# An antibody Fv against a DUF192 protein

The target is a DUF192 domain-containing protein from Oxalobacteraceae. Its site spans strands and loops that mix hydrophobic and basic side chains.

Target sequence: MRHLSIDVPDTEAGRLELMIATSSIERMRGLLGRAALGPRQGMLLPKCGMIHTFGMAYPIDVVYLDRRNRVLKVSPALAPRRMDGHWRARSVLELAAGVAQACGIRPGCALALPGGGGR

Starting Fv: VH: QVQLVQSGAEVKKPGSSVKVSCKASGGFSNNYVVSWVRQAPGQGLEYLGEVLLIFDVTNYNKKFKGRVTITADKSTSTAYMELSSLRSEDTAVYYCARALIYINDGSEDDYYWGQGTMVTVSS VL: DVVMTQSPLSLPVTLGQPASISCRSSQSLLGSNGNTYLNWFQQRPGQSPRRLIYKASTRDSGVPDRFSGSGSGTDFTLKISRVEAEDVGVYYCMQDSSNTLTFGQGTKLEIK

Predicted structure:
């Protein structure tokens, strides 16, 4: 599991610390079996356009990113036991509920991520 | 028009296991969830767990402390629920239910229940 | 776990009269997308449960329009505008907002 720190669009909100799912199994599991994310933590799922929250104990924010790491959609506080996705997404960022708004992450924002396809 | 047909009634001794089957006449779609719920005699409904077929992902009620195992075989359109370390309080009718889950909405549609399987646990 | 509390637990009703069943959740069932994760089920004597209402107020396919659901947040109501003989049975509310689905205790509707 790789780790990365990024700047967020709201410069007053500080930085996010991301866990990066580097294997197919890590992408399939996402946050399952892990402690709840803190307000400065997230999980990045590269090569991912759809997620589920089955087995989750709490809601999460879900951010869909295109190949240039621009935000396509934010699903705030996605409840457990749901499916969600975006057909153009190339990666997914999972955050604690409310963190996307707190960090100024909205459709159209570009996130400072190293480029799978977002050079 | 969908029918969920469950396996027949079972009588079990404490400490043993039971495996109940649930076959869908209309088949299984990738977007189906199959859930298991039980009802003790004269009591209400209690959720055991479920399987989301598209990802083969299970979700369990932690009350059962890992005694429940849920699986599905898409080729036979059959789901299974196994309850281990049986106790007398596990005596109940066990139901399977199937629903279609919509992406982006999370709502469930086409909700159908099996006929129920009586499991009796007695010495 | 989300606790679901129904009242009354026993509901004798005269044929043709209205019936009302209340359900309260220990936490809000309102999602950020505006959906309310509350369901109503009917179980006729000797039968499997049948879903009547989902998303608090949407009738399932084939459910008569004499059934209606309402409520928001933590307080919900199932109404039957005119009770018919076929409505005898036990009614359950159920939440699907959390990892573990939980049901109310049930309300037994009987014709008096």
């Amino acid at each position: 599991m790789r780790h990365l720190s990024i700047d967020v669009p709201d410069t007053e909100a500080g930085r996010l610390e991301l866990m990066i799912a580097t294997s197919s199994i890590e992408r399939m599991r996402g946050l399952l079996g892990r402690a709840a994310l803190g307000p400065r933590q997230g999980m990045l799922l590269p090569k991912c356009g759809m997620i589920h929250t089955f087995g989750m104990a709490y809601p999460i924010d879900v951010v869909y990113l295109d190949r240039r790491n621009r935000v396509l959609k934010v699903s705030p506080a996605l409840a457990p036991r749901r499916m969600d996705g975006h057909w153009r997404a190339r990666s997914v960022l999972e955050l604690a509920a409310g963190v996307a708004q707190a960090c100024g992450i909205r459709p159209g924002c570009a996130l400072a991520l190293p480029g799978g396809g977002g050079r | 028009q969908v029918q969920l047909v469950q396996s027949g009634a079972e009588v079990k001794k404490p400490g043993s296991s039971v495996k109940v089957s649930c076959k869908a006449s209309g088949g299984f779609s990738n977007n189906y969830v199959v859930s298991w719920v039980r009802q003790a005699p004269g009591q209400g409904l209690e959720y055991l767990g479920e399987v989301l077929l598209i990802f083969d992902v299970t979700n369990y009620n932690k009350k059962f402390k890992g005694r429940v195992t849920i699986t599905a075989d898409k080729s036979t359109s059959t789901a299974y629920m196994e309850l281990s370390s049986l106790r007398s309080e596990d005596t109940a009718v066990y139901y399977c239910a199937r629903a279609l889950i919509y992406i982006n909405d999370g709502s469930e549609d086409d909700y159908y229940w099996g006929q129920g399987t009586m499991v009796t646990v007695s010495s | 776990d989300v606790v679901m509390t129904q009242s009354p637990l026993s509901l004798p009703v005269t044929l043709g009269q209205p019936a009302s069943i209340s359900c309260r959740s220990s936490q809000s069932l309102l999602g950020s997308n505006g959906n309310t994760y509350l369901n109503w089920f009917q179980q006729r004597p000797g039968q499997s449960p049948r879903r009547l209402i989902y998303k608090a107020s949407t009738r399932d396919s084939g459910v008569p329009d004499r059934f209606s659901g309402s409520g928001s947040g933590t307080d919900f109501t199932l109404k039957i505008s005119r009770v018919e003989a076929e409505d005898v049975g036990v009614y359950y509310c159920m939440q699907d907002s959390s990892n573990t689905l939980t049901f109310g205790q049930g309300t037994k509707l009987e014709i008096k």

The site includes Met50, His52, Lys73 and Met83 to Gly85 in strands, with Phe54 to Ala57, Pro76, Ala77 and Ala79 to Arg82 in loops. Binder residues carry H: or L: for the heavy or light chain, target residues have no prefix, and numbering is sequential along each chain.

All structures and outcomes here are computed, and none is confirmed by experiment. Each variant is made from and compared with the template, the best design so far.

## Around Phe54, Arg81 and Arg82

Problem: Does the H:p.Val33Tyr + H:p.Asp105Asn variant outperform the starting template at binding?

Solution: No, it is predicted to underperform. In the template, H:Val33 rests against Phe54, while H:Asp105 only grazes Met83. Tyrosine may be too bulky beside Phe54, but the variant cannot be placed reliably and either replacement could be responsible.

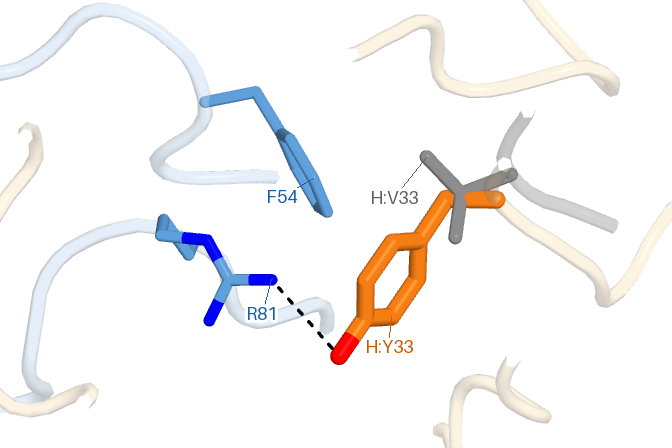
H:p.Val33Tyr beside Phe54 and Arg81, with the old side chain gray, the new one orange and target residues blue. Dashes in these pictures mark polar contacts in a single prediction; the description keeps to bonds found in a majority of the models.

Problem: Does L:p.Tyr37Gln + L:p.Leu101Arg reduce binding to the target?

Solution: Yes, predicted binding falls. L:Tyr37 originally lies against Arg82, and L:Leu101 against Arg81. Losing a ring and bringing a positive charge toward these arginines could both hurt, although the new arrangement is too uncertain to inspect.

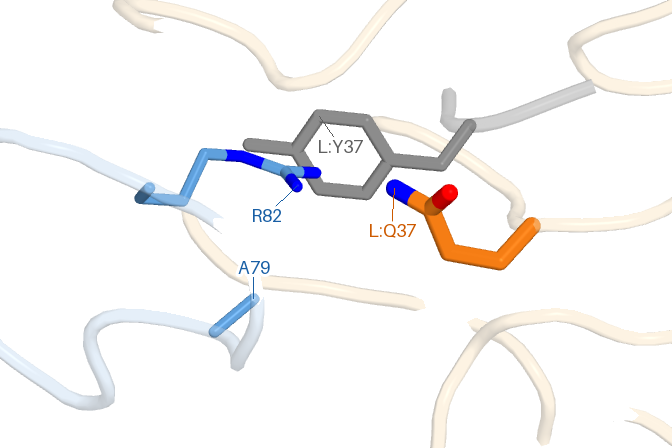
L:p.Tyr37Gln with Ala79 and Arg82.

## The Met83 strand and nearby loops

Problem: Would you expect H:p.Ile103Val + H:p.Asn104Asp to destabilise the complex?

Solution: No, modelled stability stays about the same. Position H:104 loses its hydrogen bonds to Lys73, Met83 and Gly85, and H:103 stops packing against Met50 and Met83. Possibly in compensation, H:Val103 makes a backbone bond with Met83 while keeping Asp84, and H:Tyr102 settles against both. The template is unchanged.

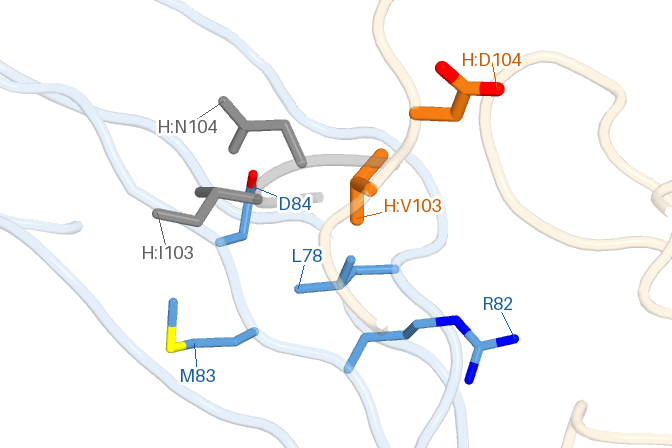
H:p.Ile103Val + H:p.Asn104Asp with Leu78, Arg82, Met83 and Asp84, the old binder overlaid on the new pose.

Problem: True or false: H:p.Glu50Phe + L:p.Ser32Tyr makes the Fv a weaker binder.

Solution: False; predicted binding barely shifts, and neither replacement is kept. H:Phe50 still contacts Phe54 and Arg81 but lacks glutamate's salt bridge to Arg81. L:Tyr32 trades serine's hydrogen bond to the Pro76 backbone for packing against Ser75, Pro76 and Leu78. Added surface may offset the lost polar bonds.

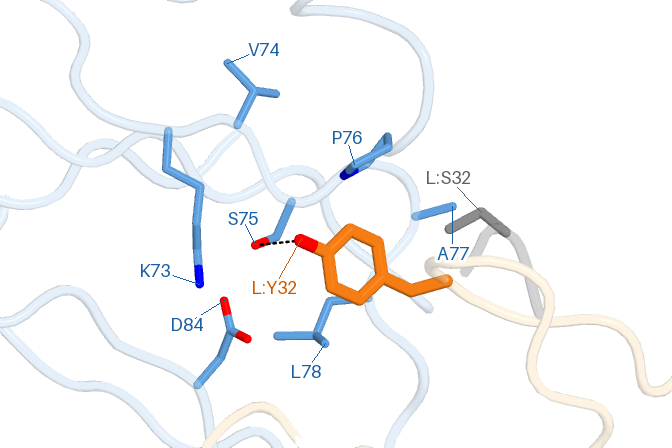
L:p.Ser32Tyr with Lys73 through Leu78 and Asp84.

Problem: Does the H:p.Asn59Ser variant outperform the template?

Solution: No, they are predicted to perform alike, so the template stays. Both small polar side chains merely brush Gly55. Contacts appear elsewhere, including a salt bridge from L:Asp96 to Arg81, without evident benefit.

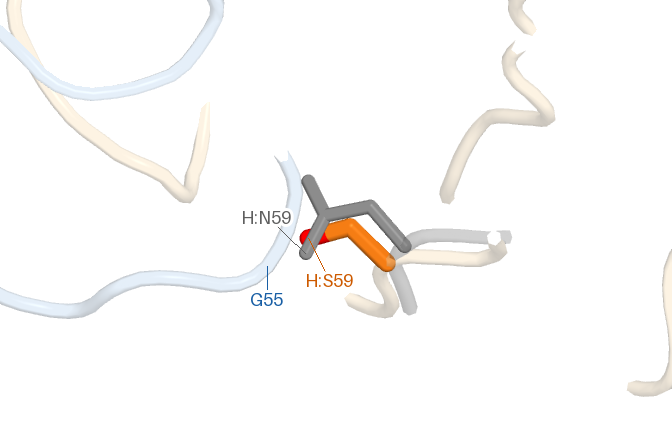
H:p.Asn59Ser beside Gly55.

Problem: Does H:p.Asn104Asp alone reduce binding?

Solution: No, computed binding holds, though the template keeps asparagine. The bonds to Lys73, Met83 and Gly85 disappear, and aspartate finds no lasting partner. New packing of H:Ile101 against Arg82 and L:Ser32 against Pro76 may make up the difference.

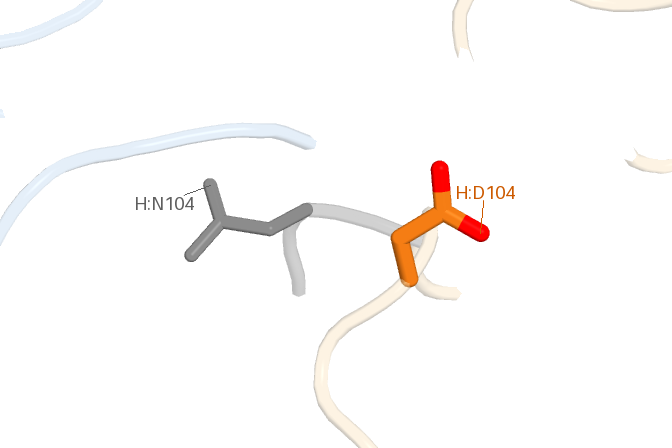
H:p.Asn104Asp, the old binder overlaid on the new pose, with no target residue near enough to draw.

Problem: Would you expect H:p.Ile101Val + L:p.Ser32Gly to destabilise the complex?

Solution: No, the complex is predicted to be greatly stabilised, and this variant becomes the template. H:Val101 keeps isoleucine's contacts with Phe54 and Met83. L:Gly32 exchanges serine's bond to Pro76 for a backbone-to-backbone hydrogen bond with Ala77. Glycine's small size and flexibility may let the loops meet more closely, but its contribution cannot be separated from valine's.

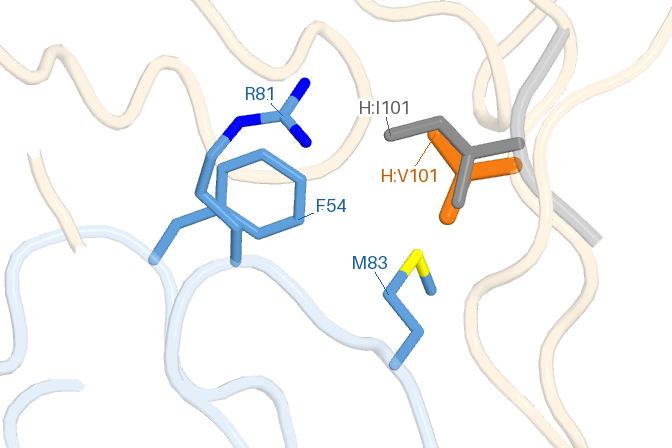
H:p.Ile101Val with Phe54, Arg81 and Met83.

## The loop from Pro76 to Arg82

Problem: True or false: H:p.Gly106Tyr + L:p.Gly32Trp weakens binding.

Solution: True, it is predicted to weaken. H:Gly106 skims Arg82, whereas tyrosine holds no contact. L:Trp32 covers Ser75, Pro76, Leu78 and Asp84 but loses the Ala77 bond, which may be worth more than the added packing.

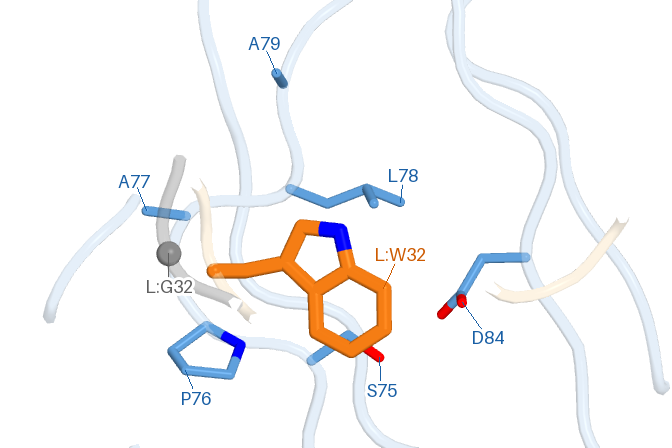
L:p.Gly32Trp with Ser75 through Ala79 and Asp84.

Problem: Does the H:p.Glu50Ile + L:p.Ser97Asn variant outperform the template?

Solution: No, it is expected to underperform. H:Ile50 gives up the Arg81 salt bridge and scarcely reaches Phe54 or Arg81, while L:97 remains peripheral, near Ala79 and Pro80. Phenylalanine at H:50 preserves packing, so losing both packing and charge may be the trouble here.

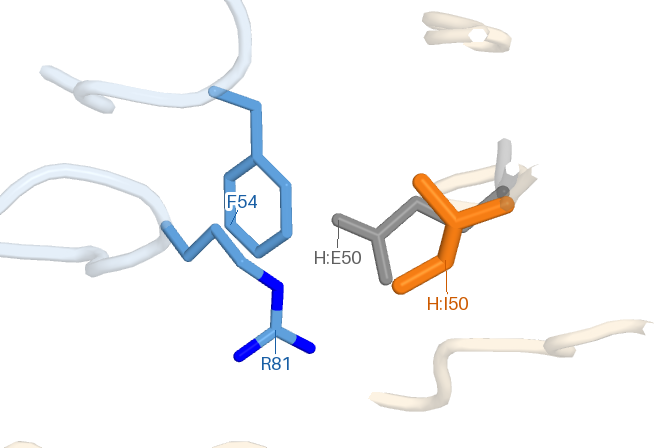
H:p.Glu50Ile with Phe54 and Arg81.

Problem: Does H:p.Asp105Lys + L:p.Gly32Glu reduce binding?

Solution: Yes, modelled binding drops. Neither residue at H:105 engages the target steadily. L:Glu32 forfeits the Ala77 bond for glancing contacts along Pro76 to Ala79. This again suggests a preference for glycine, though lysine near a basic site could also contribute.

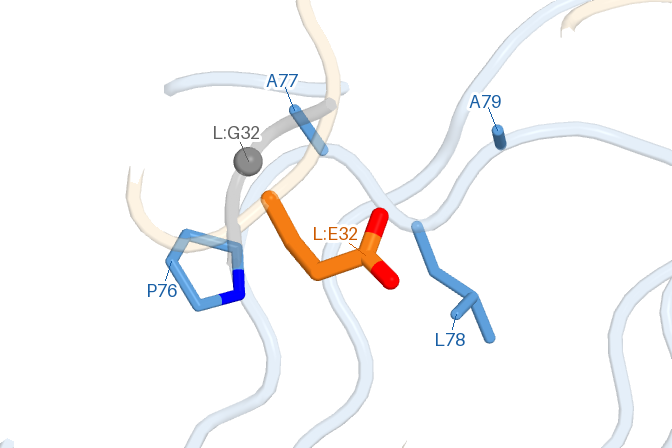
L:p.Gly32Glu with Pro76, Ala77, Leu78 and Ala79.

## The His52 patch and the light-chain edge

Problem: Would you expect H:p.Leu52Tyr + L:p.Tyr37Glu to destabilise the complex?

Solution: Yes, severe destabilisation is predicted. In the template, H:Leu52 nestles among His52, Phe54 and Met83, and L:Tyr37 lies against Ala79 and Arg82. No dependable structure emerges for the variant, so crowding at the first position and lost aromatic packing at the second remain conjectures.

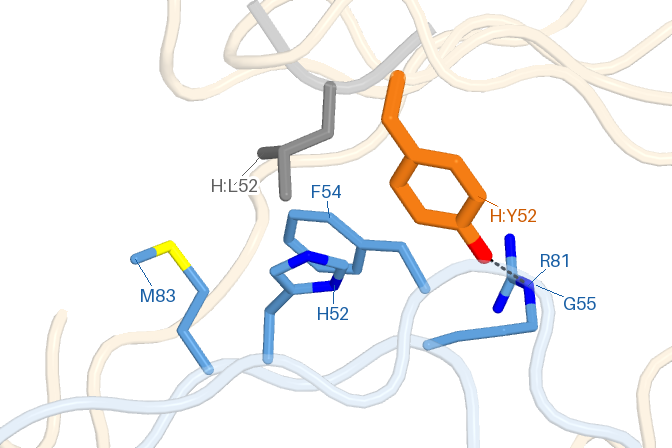
H:p.Leu52Tyr with His52, Phe54, Gly55, Arg81 and Met83.

Problem: True or false: H:p.Val57His makes the Fv a weaker binder.

Solution: False; computed binding hardly moves. Histidine keeps valine's contact with His52 and adds packing against Phe54 and a hydrogen bond to its backbone. The cost of stripping water from a polar ring may cancel these gains. Valine stays.

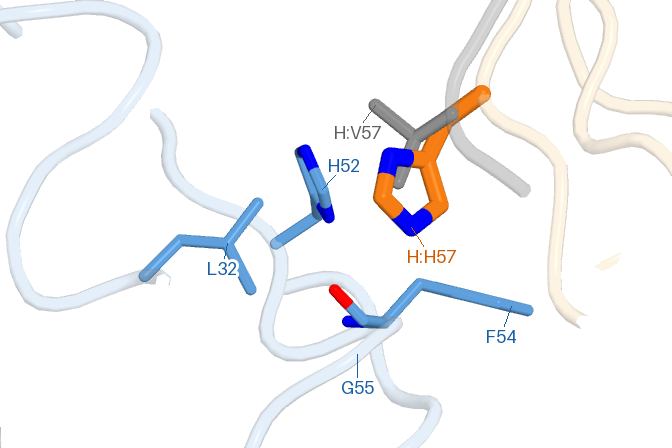
H:p.Val57His with Leu32, His52, Phe54 and Gly55.

Problem: Does the L:p.Ser98Asp variant outperform the template?

Solution: No, their predicted binding is similar, and serine is retained. Either residue only brushes Pro80 and Arg81. The added negative charge forms no salt bridge, which probably explains why it brings no benefit.

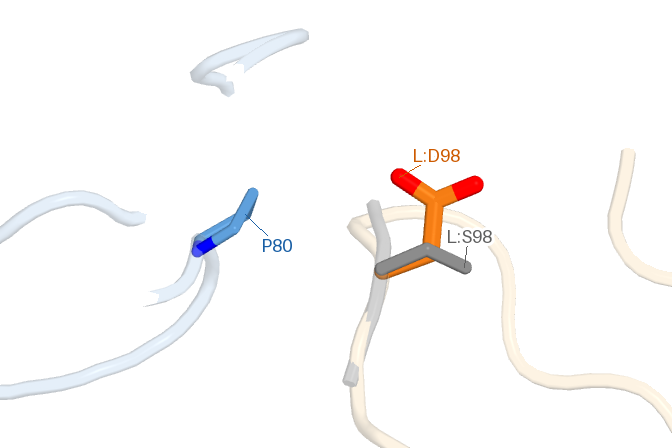
L:p.Ser98Asp beside Pro80.

Problem: Does H:p.Leu52Met reduce binding?

Solution: Yes, a reduction is predicted. Methionine meets His52, Phe54 and Met83 just as leucine does, and H:Asn59 gains contact with Phase54, so the contacts do not explain the loss. Leucine's compact, branched shape may simply fit better.

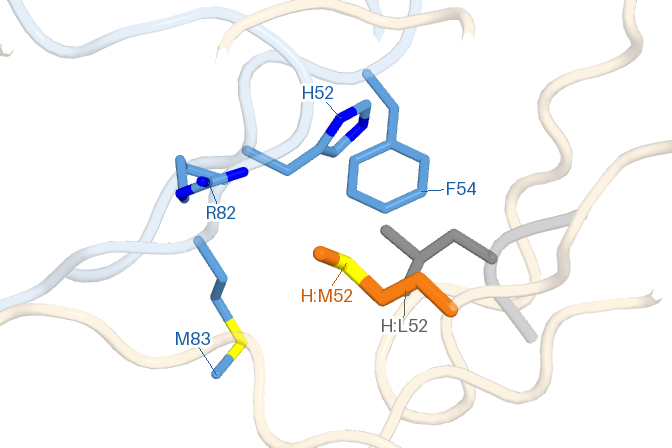
H:p.Leu52Met with His52, Phe54, Arg82 and Met83.

## CDR-H3 and the arginine pair

Problem: Would you expect H:p.Tyr102Ser to destabilise the complex?

Solution: No, the modelled complex is stabilised, and this variant becomes the template. Both residues have only marginal contact with Met83, but H:Asp105 now forms a salt bridge with Arg82. The benefit may be indirect, with the smaller side chain letting CDR-H3 settle differently.

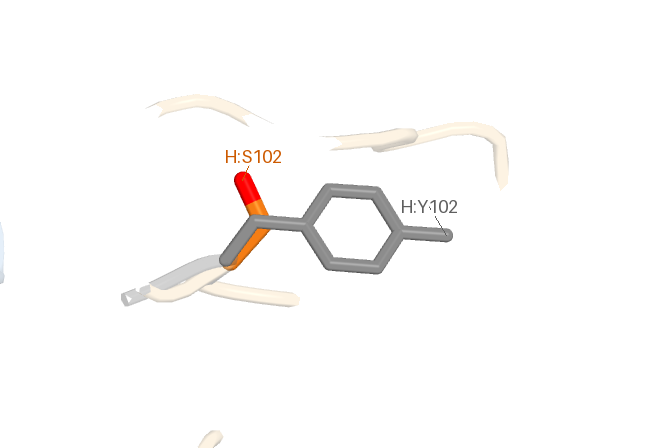
H:p.Tyr102Ser, with no target residue near enough to draw.

Problem: True or false: H:p.Asn104Val weakens binding.

Solution: True, predicted binding becomes far weaker. The hydrogen bonds to Lys73 and the Met83 and Gly85 backbones vanish, as does the H:Asp105 salt bridge, although H:Leu52 gains contact with Met83. Aspartate loses the same hydrogen bonds harmlessly in the starting template, so their loss is an incomplete explanation. Hydrophobic, β-branched valine may also disturb this loop's shape.

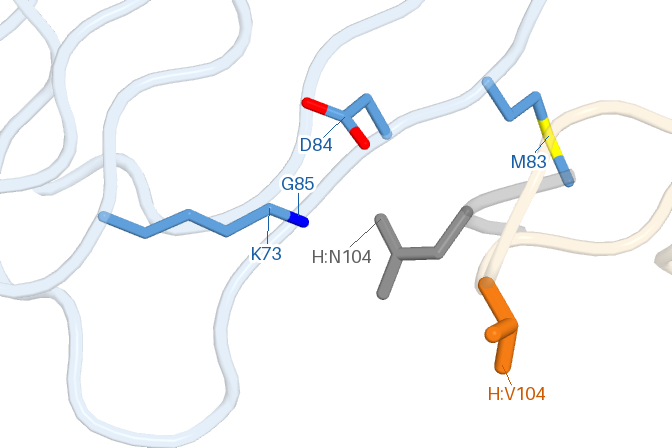
H:p.Asn104Val with Lys73, Met83, Asp84 and Gly85.

Problem: Does the L:p.Tyr37Phe + L:p.Leu101Asn variant outperform the template?

Solution: No, it is predicted to underperform by a wide margin. L:Phe37 preserves packing against Ala79 and Arg82, but L:Asn101 largely loses leucine's contact with Arg81. The H:Asp105 salt bridge also goes, while H:Gly106 gains a backbone bond to Arg82 and H:Glu108 a salt bridge to Arg81. Lost hydrophobic packing is a plausible cause, though tyrosine's hydroxyl may matter too.

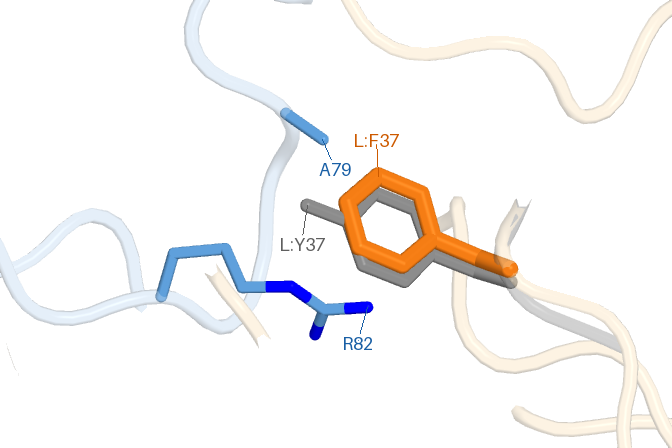
L:p.Tyr37Phe with Ala79 and Arg82.

## The whole interface

The best design carries H:p.Ile101Val + H:p.Tyr102Ser + L:p.Ser32Gly. It is predicted to bind far better than the start, and its interface is modelled with moderate confidence.

Final Fv: VH: QVQLVQSGAEVKKPGSSVKVSCKASGGFSNNYVVSWVRQAPGQGLEYLGEVLLIFDVTNYNKKFKGRVTITADKSTSTAYMELSSLRSEDTAVYYCARALVSINDGSEDDYYWGQGTMVTVSS VL: DVVMTQSPLSLPVTLGQPASISCRSSQSLLGGNGNTYLNWFQQRPGQSPRRLIYKASTRDSGVPDRFSGSGSGTDFTLKISRVEAEDVGVYYCMQDSSNTLTFGQGTKLEIK

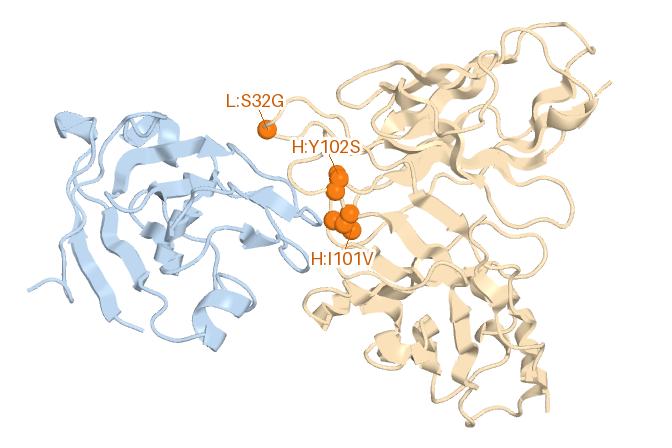
The final complex, with the target pale blue, the binder pale orange and side chains that differ from the start as orange spheres.

Over His52, Phe54 and Met83, the predictions favor compact hydrophobic side chains: H:Val33, H:Leu52, H:Val101 and H:Ile103, supported by H:Ile54 and H:Phe55. Around Arg81 and Arg82, they favor acids placed to form salt bridges (H:Glu50, H:Asp105 and L:Asp96), together with packing from L:Tyr37 and L:Leu101.

They also favor small or polar loop residues: serine at H:102, asparagine at H:104 beside the Met83 strand, and glycine at L:32 against the Ala77 backbone, although the evidence for glycine comes only from paired replacements. The replacements tried at H:57, H:59 and L:98 make little difference.

The clearest choices to avoid are valine at H:104 and methionine at H:52. Paired variants also caution against tyrosine at H:33 or H:52 and polar or charged residues at L:101. Extra contacts alone do not reliably improve predicted binding to this target.